# Fitting a nanobody to a charged and greasy patch

How do you grip a surface where charges, exposed backbone and greasy side chains sit side by side? Charges need partners to make up for the water they lose, backbone needs well-aimed hydrogen bonds, and hydrocarbon needs a snug cover. That is the problem posed by the helices and loops of our target, a carboxymuconolactone decarboxylase family protein from the Terrabacteria group.

Target sequence: MTDISRLHRELIARVLGNDATAPLELRRAAFDNRGLDEPMRSLVDKVAVHSDAVTDEDVSAVRAAGLSEDQVFEIVVCAAIGQADRHHSCALVALAEATGEGRGGR

Starting nanobody: QVQLQESGGGLVQAGGSLRLSCAASGSDISDYNAGWYRQAPGKQRELVAAIYPSGFILYANSVKGRFTISRDNAANTVYLQMNSLKPEDTAVYYCNVHDTYSPYGPDEYWGQGTQVTVSS

Modelled complex:
Amino acid sequence: MTDISRLHRELIARVLGNDATAPLELRRAAFDNRGLDEPMRSLVDKVAVHSDAVTDEDVSAVRAAGLSEDQVFEIVVCAAIGQADRHHSCALVALAEATGEGRGGR
Amino acid sequence: QVQLQESGGGLVQAGGSLRLSCAASGSDISDYNAGWYRQAPGKQRELVAAIYPSGFILYANSVKGRFTISRDNAANTVYLQMNSLKPEDTAVYYCNVHDTYSPYGPDEYWGQGTQVTVSS
Repeated sequence: MTDISRLHRELIARVLGNDATAPLELRRAAFDNRGLDEPMRSLVDKVAVHSDAVTDEDVSAVRAAGLSEDQVFEIVVCAAIGQADRHHSCALVALAEATGEGRGGR
Repeated sequence: QVQLQESGGGLVQAGGSLRLSCAASGSDISDYNAGWYRQAPGKQRELVAAIYPSGFILYANSVKGRFTISRDNAANTVYLQMNSLKPEDTAVYYCNVHDTYSPYGPDEYWGQGTQVTVSS
């Protein structure tokens, strides 16, 4: 197990852990990019898939819906890390197929 | 196949109260996110309050302390108690339920809306 892979898993455990201001239900939904209501859904989808399209209005709408600055930051981080985790997993599958070995881990 | 029927809207003086009800039929909604949205003429629809299957509740800043969302799963119904109403609360209020997880993509259902008018 590489240091980067270990740090990645530790980061996931931290952002989905108990030490946060946003409730786990919202943080998990943001991480999965699935199951959020508007206006959080639009912000999280942009962060995950279209990060260059995020606007101040996207953030303002979520703030107006009752999330604090810290809570918005937490769901944005969860969205970004969730997408990075999906890309990482996809890359590991592609590497295993290219080498013809199907090795676990990396 | 969820059908939502809002009721409880009407005309009320500023400072008054109304209770909106959203009765669901066709399927049990206890595992859905449920919420109330509102739309004033010429404005975009905005979230007012949401209640999640876990019991977590979210309120728009403009209604915190005045509105209370609740659900009665046995009655398959979601409520919005609106107290200390202001003219700026005037809007059509829509009930919404949203499946937190679906293998075919999000399932989302809306009611037809109920008018709330707050006079000064």

All structures and binding effects here come from computer prediction, not laboratory measurement. Numbering is sequential along each chain rather than by an antibody scheme.

Initially, the nanobody's CDR2 loop covers target P23, E25 and L26 and reaches target M40 and L67. CDR1 and CDR3 meet the target stretch from R34 to R41, and framework residues add further contacts. Each round mutates the running best, beginning with this design.

## Round 1

Could N33G, H98R and Y101L cost the binder some of its grip?

Result: Yes, the predicted grip loosens. In CDR1, G33 loses asparagine's hydrogen bond to the target G35 backbone. In CDR3, R98 reaches that backbone and forms a salt bridge with target D37, but puts positive charge beside target R41, which histidine had hydrogen-bonded. L101 loses a faint touch on target R34, and packing on target P39 and L26 thins. Repulsion and lost contacts may outweigh the new salt bridge.

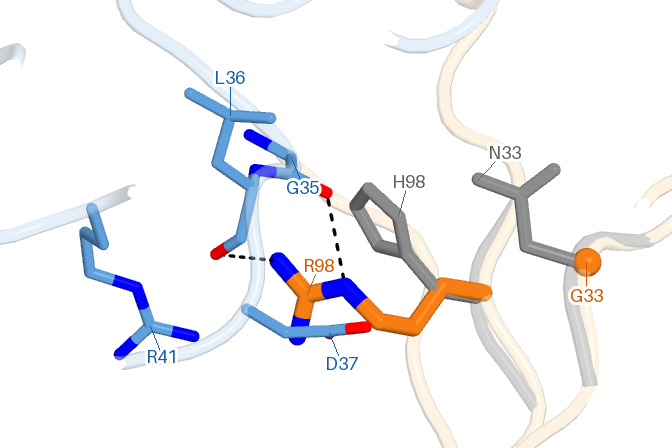
H98R and N33G near target G35, D37 and R41, with the old binder laid onto the new pose (old side chains gray, new ones orange, target blue). Each close-up shows one of several predicted models, with close polar atoms joined by dashes; the text counts only contacts that most of the models share.

## Round 2

Briefly, what do S54N, F56I and S102Y mean for binding?

Result: They severely impair predicted binding, and no reliable pose emerges. In CDR2, S54 had hydrogen-bonded to target E25 while F56 covered target P23 and L26. In CDR3, the backbone of S102 had bonded to target R34. Losing the flat ring or crowding either serine's position could be responsible.

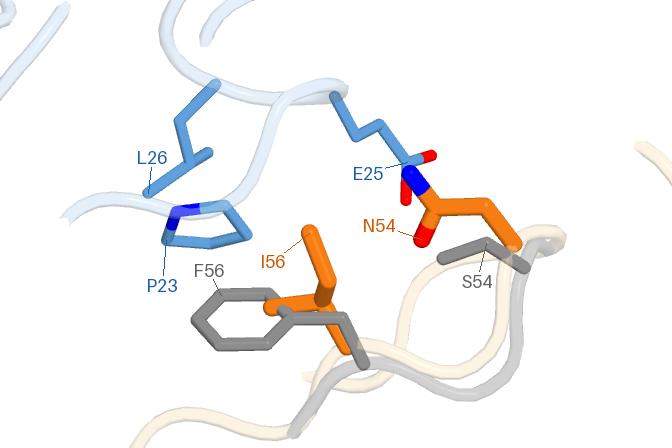
F56I and S54N laid onto the earlier pose, near target P23, E25 and L26.

## Round 3

What do Y52F, S54K and P103K do to affinity for the target?

Result: They lower predicted affinity sharply. Without tyrosine's hydroxyl, F52 in CDR2 loses the hydrogen bond to target D37. It also leaves target L26, keeping only target E25. K54 bonds to that glutamate through its backbone, forming no salt bridge despite the opposite charges. K103 gives up a glancing contact with target R34. The losses at 52 are plausible culprits, though not isolated.

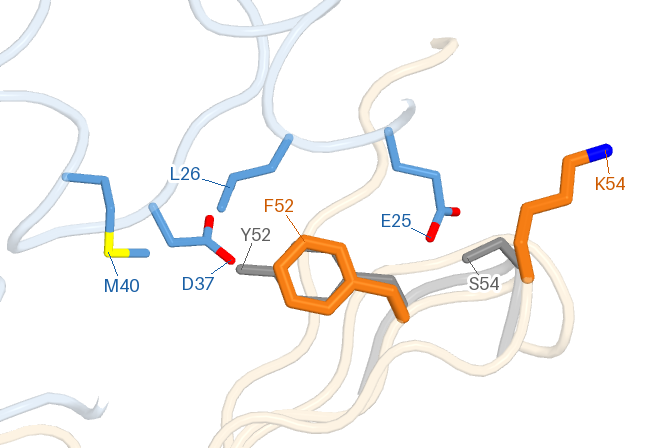
Y52F and S54K with target E25, L26 and D37.

## Round 4

Imagine the running best with P53E, F56Y and Y59L, all in CDR2. How would its affinity compare?

Result: Predicted affinity is lower. Y56 keeps target P23 but loses target L26, and binder N33 drops its bond to target G35. Proline 53 had grazed target E25, whereas E53 makes no lasting contact; L59 skims target A65 and G66 as tyrosine did. An acid near an acid, or the loss of proline's rigidity, may unsettle the loop.

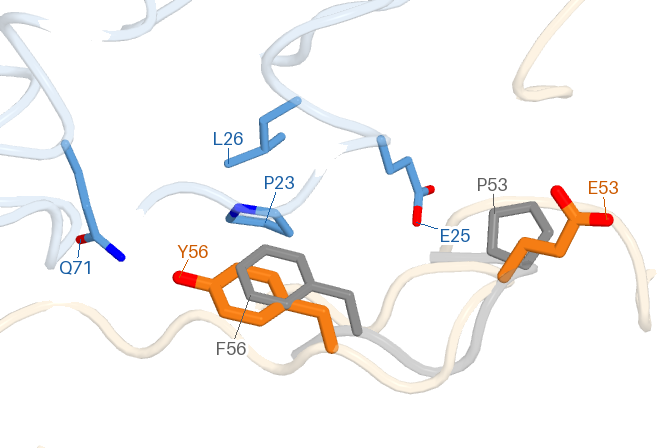
F56Y and P53E near target P23, E25 and L26.

## Round 5

Is the variant with N33D, S54F and S102T going to bind worse?

Result: Yes, far worse by prediction, with no trustworthy pose. All three original residues made hydrogen bonds, to target G35, E25 and R34 respectively. Aspartate and phenylalanine lack the side-chain donors of asparagine and serine, which could explain the loss. Threonine could in principle keep the backbone bond at 102.

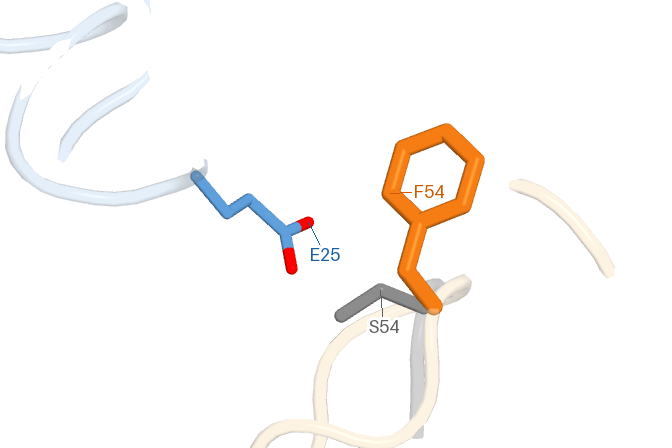
S54F laid onto the earlier pose beside target E25.

## Round 6

Could Y52W alone weaken the binder's hold?

Result: Yes, the predicted hold weakens drastically, and the binder cannot be placed with confidence. Y52 had rested on target E25 and L26 while hydrogen-bonding to target D37. Tryptophan is larger and carries its donor elsewhere, so it may not fit these particular surroundings.

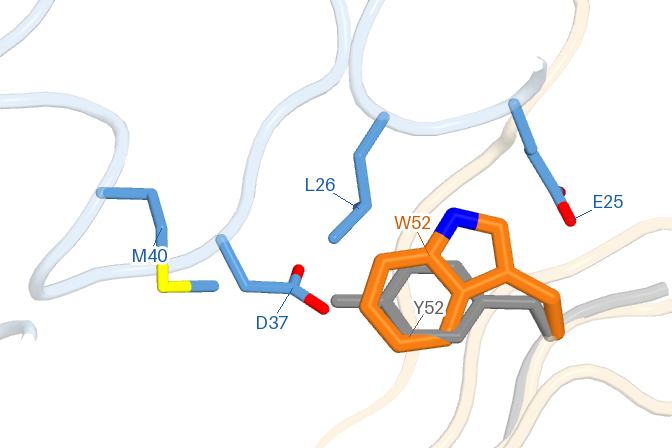
Y52W laid onto the earlier pose, near target E25, L26 and D37.

## Round 7

In short, how do Y52W, T100A and Y101K affect binding?

Result: They improve predicted binding, and this trio becomes the running best. W52 lies against target E25 and L26, though without tyrosine's bond to target D37. In CDR3, A100 settles onto target G35, which threonine only brushed, while K101 loses tyrosine's light touch on target R34.

Y52W alone did badly, so one or both CDR3 mutations change the picture. Perhaps the smaller alanine lets the loop sit closer, easing the fit of tryptophan. A mutation's value can depend on its company.

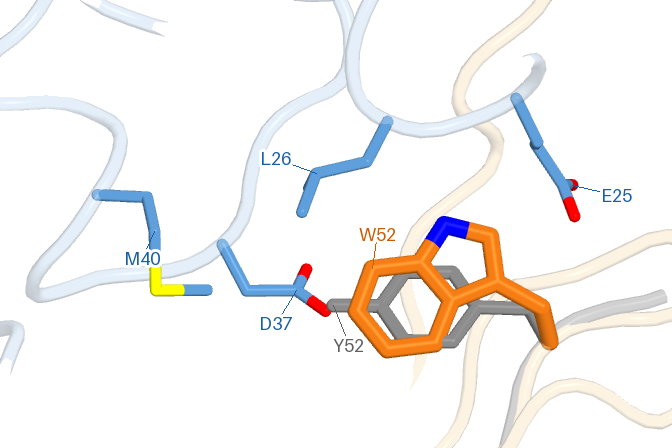
Y52W with target E25, L26, D37 and M40.

## Round 8

Where do Y59I, A100Q and P106G take affinity?

Result: They leave predicted affinity roughly unchanged, so the round 7 design stays. I59 still skims target A65 and G66, and CDR3 position 106 has no steady contact either way. Q100 only grazes target G35, where alanine packed, but binder N33 gains a hydrogen bond to target D37. These changes may offset each other.

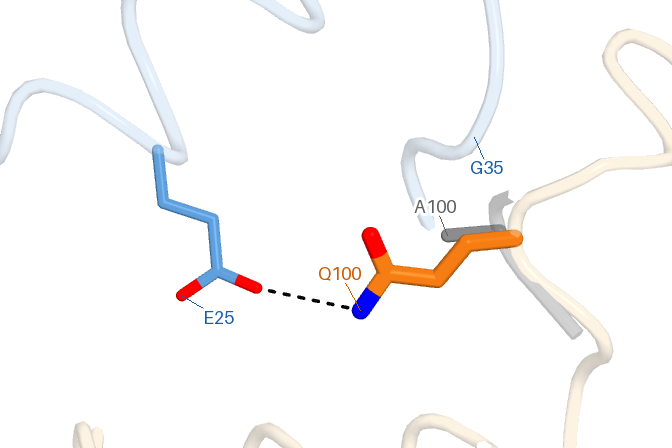
A100Q near target E25 and G35.

## Round 9

Picture the running best with H98E, K101S and Y104R in CDR3. How would it compare?

Result: Its predicted affinity is much lower, and its pose is uncertain. Positions 101 and 104 had no lasting target contacts, whereas H98 lay against target G35 and hydrogen-bonded to target D37. Glutamate would face that aspartate with a like charge, making it the likeliest suspect.

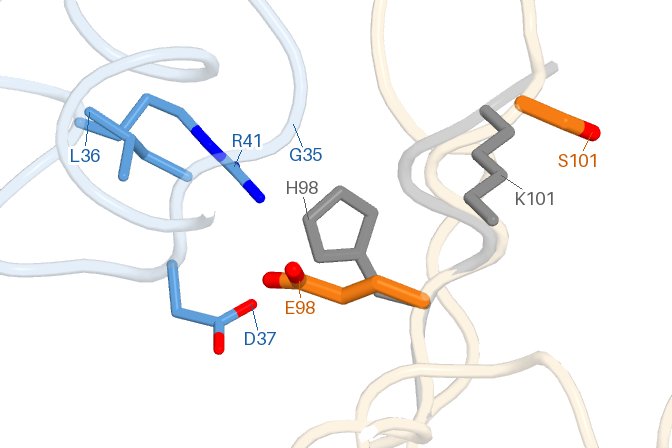
H98E and K101S laid onto the earlier pose, near target G35, D37 and R41.

## Round 10

Will H98Q, G105Y and E108D in CDR3 make a worse binder?

Result: Yes, much worse in the prediction, with no dependable pose. Glutamine lacks the ring that H98 set against target G35. Aspartate keeps the charge of E108 but may be too short for its salt bridge with target R41. G105 made no steady contact, though replacing glycine can restrict a loop.

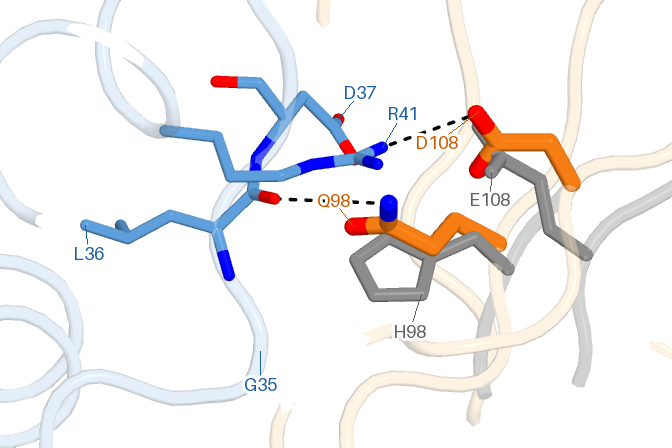
H98Q and E108D with target G35, D37 and R41.

## Round 11

Could N33D by itself loosen the grip?

Result: Yes, the predicted grip falls steeply, leaving no credible pose. N33 had hydrogen-bonded to the target G35 backbone. Aspartate is almost the same shape, so chemistry is the likely cause: it cannot donate to a backbone carbonyl, and it brings negative charge near target D37.

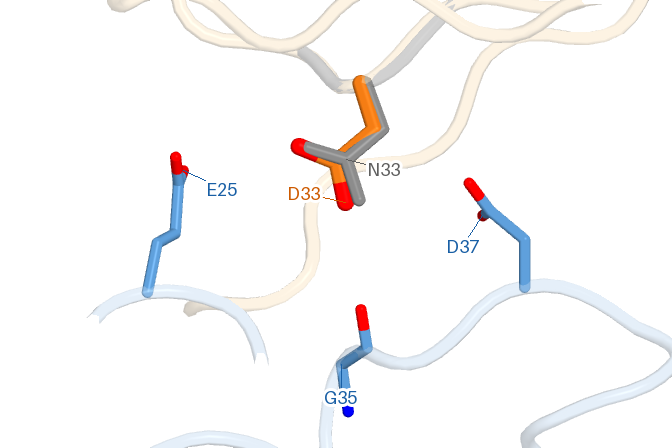
N33D laid onto the earlier pose, near target E25, G35 and D37.

## Round 12

In brief, what does L58V mean for binding?

Result: It greatly impairs predicted binding. L58 in CDR2 had nestled against target M40, G66 and L67, while V58 merely brushes target A65. Valine is also hydrophobic, but it is a carbon shorter and branches earlier. This patch appears to need reach as well as grease.

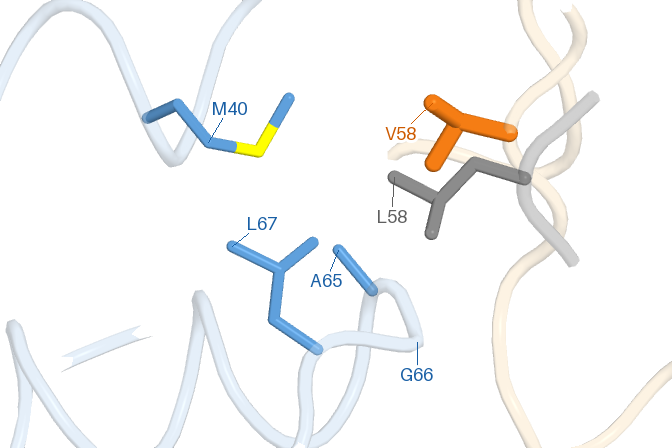
L58V with target M40, A65, G66 and L67.

## Round 13

What happens to affinity with F56Y, H98R and G105Y?

Result: Predicted affinity plunges, and no convincing pose remains. F56 had covered target P23, H98 had engaged target G35 and D37, and G105 had no steady partner. Arginine may again sit too close to target R41. Each mutation appeared in an earlier losing combination, but none has been tested alone.

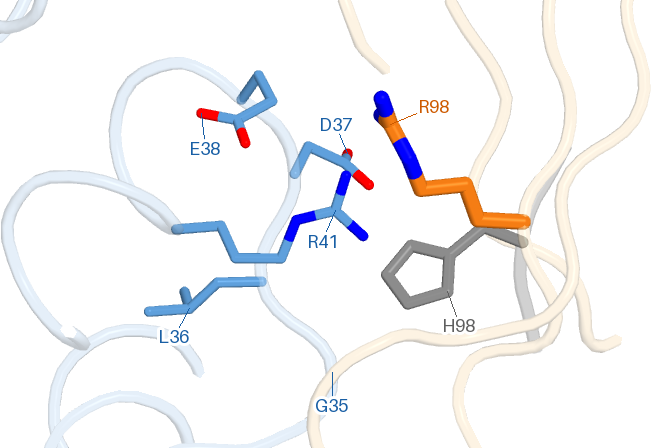
H98R with target G35, D37 and R41.

## Round 14

Suppose the only change is N33H. How would affinity compare?

Result: Predicted affinity is far lower, with no reliable placement. Histidine can donate a hydrogen bond, but its bulkier ring may not reproduce asparagine's bond to the target G35 backbone. Together with the glycine and aspartate variants, this suggests that a compact, neutral donor suits position 33.

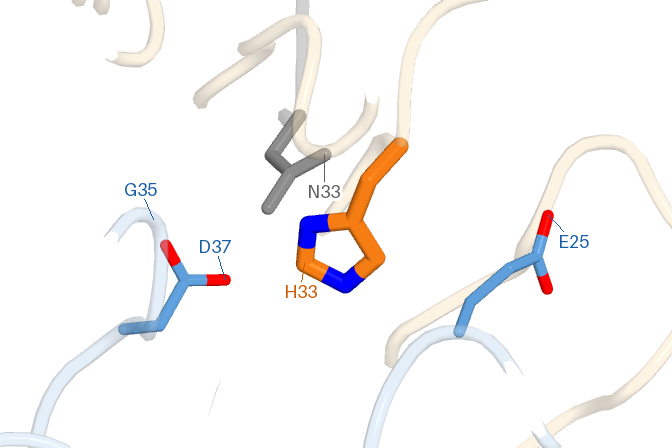
N33H near target E25, G35 and D37.

## Round 15

Is the S54Y, P103L and E108R variant going to bind less well?

Result: Yes, predicted binding is far poorer and the pose is unresolved. E108R replaces the salt-bridge partner of target R41 with a like charge. S54Y puts a large ring where serine bonded to target E25, and P103L alters a residue that only grazed target R34. Repulsion and crowding are both plausible.

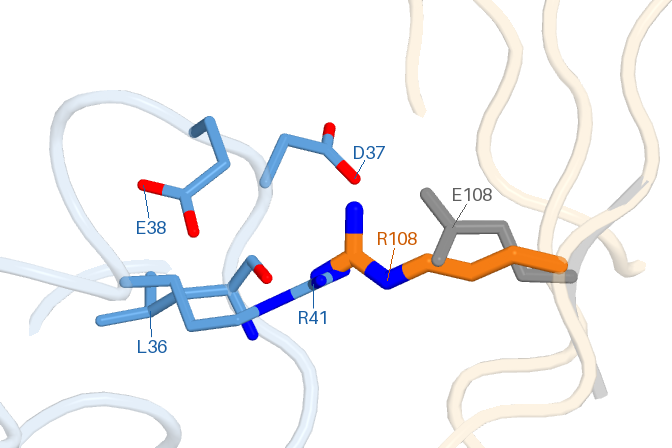
E108R laid onto the earlier pose, near target D37, E38 and R41.

## Round 16

Could I57T cost the binder some grip?

Result: No, the predicted grip tightens, and I57T joins the running best. Neither isoleucine nor threonine at this CDR2 position makes steady contact with the target, so direct contacts do not explain the gain. Threonine may subtly influence how its neighbors, binder F56 and L58, are presented.

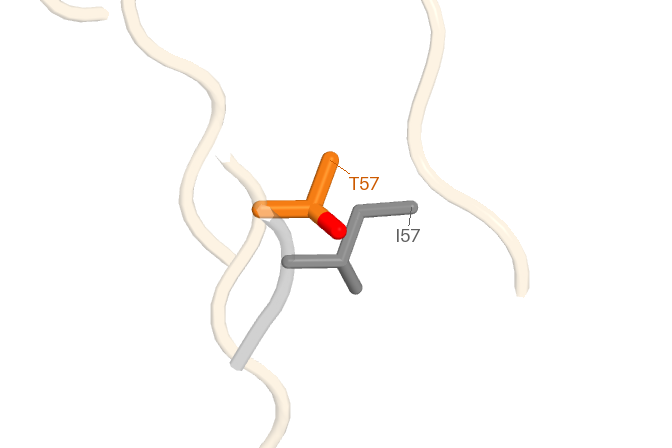
I57T, with no target residue close enough to be drawn.

## Round 17

Put briefly, how does L58G affect binding?

Result: It badly impairs predicted binding, and no firm pose is found. Glycine removes the side chain that covered target M40 and L67, and adds flexibility. As with valine, the loss of hydrophobic reach is the likely problem.

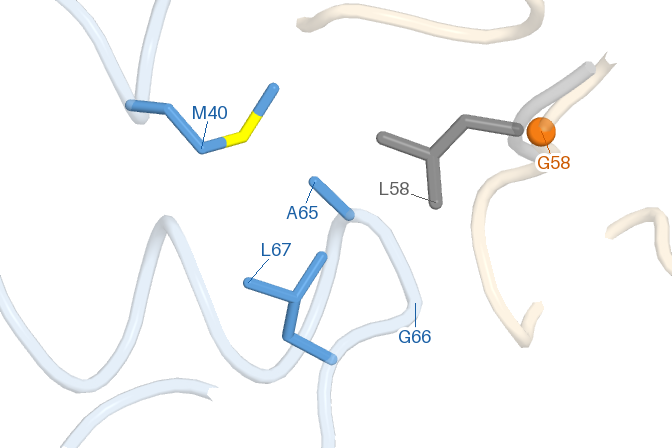
L58G laid onto the earlier pose, near target M40, G66 and L67.

## Round 18

What do H98Q, A100N and S102G do to affinity?

Result: They cut predicted affinity heavily, leaving the pose in doubt. H98 had engaged target G35 and D37. A100 had packed on target G35 and bonded through its backbone to target R34, which S102 now only brushed. These mutations may disturb CDR3's close fit, but their effects cannot be separated.

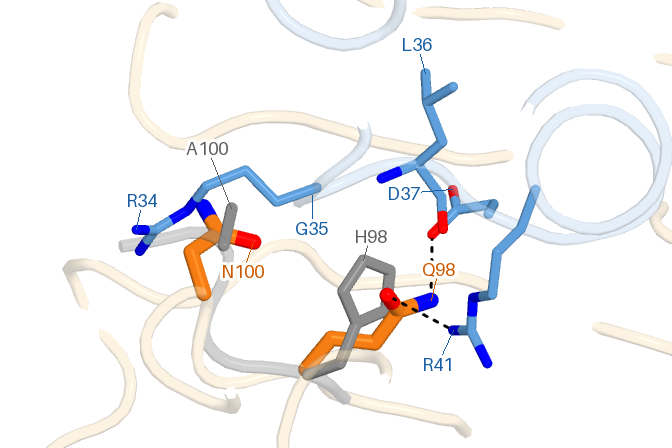
H98Q and A100N with target R34, G35 and D37.

## What this target wants

The overall best is the round 16 design, carrying Y52W, I57T, T100A and Y101K. Its predicted binding is far better than the start's, though confidence in the modelled interface is only moderate.

Final nanobody: QVQLQESGGGLVQAGGSLRLSCAASGSDISDYNAGWYRQAPGKQRELVAAIWPSGFTLYANSVKGRFTISRDNAANTVYLQMNSLKPEDTAVYYCNVHDAKSPYGPDEYWGQGTQVTVSS

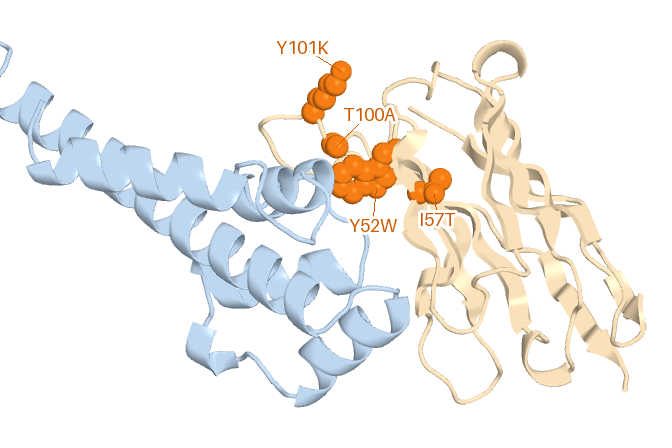
The whole final complex, with the target pale blue, the binder pale orange and the mutated side chains as orange spheres.

In CDR2, the predictions favor hydrophobic cover with enough reach. L58 spans target M40 and L67, and F56 covers target P23, E25 and L26. W52 packs on target E25, L26, A29 and L36 and, in the final model, hydrogen-bonds to target D37. It is favored only in the company of the CDR3 pair A100 and K101. T57 helps without a steady contact.

Against the polar parts, they favor compact hydrogen-bond partners and matched charge: N33 for the target G35 backbone, S54 for target E25, H98 for target D37, and E108 for target R41. A100 fits closely against target R34 and G35. Only N33 among these was mutated alone, so the others are less certain.

The framework contributes too, although it was never varied. Y37 meets target E38, L47 rests on target P39, and N61 and K64 bond to the target backbone at R63, A64 and G66.

The predictions argue against shortening L58, putting an acid or a ring at 33, or introducing W52 on its own. More tentatively, they disfavor bulk at 54, replacing H98, and placing like charges beside target D37 or R41.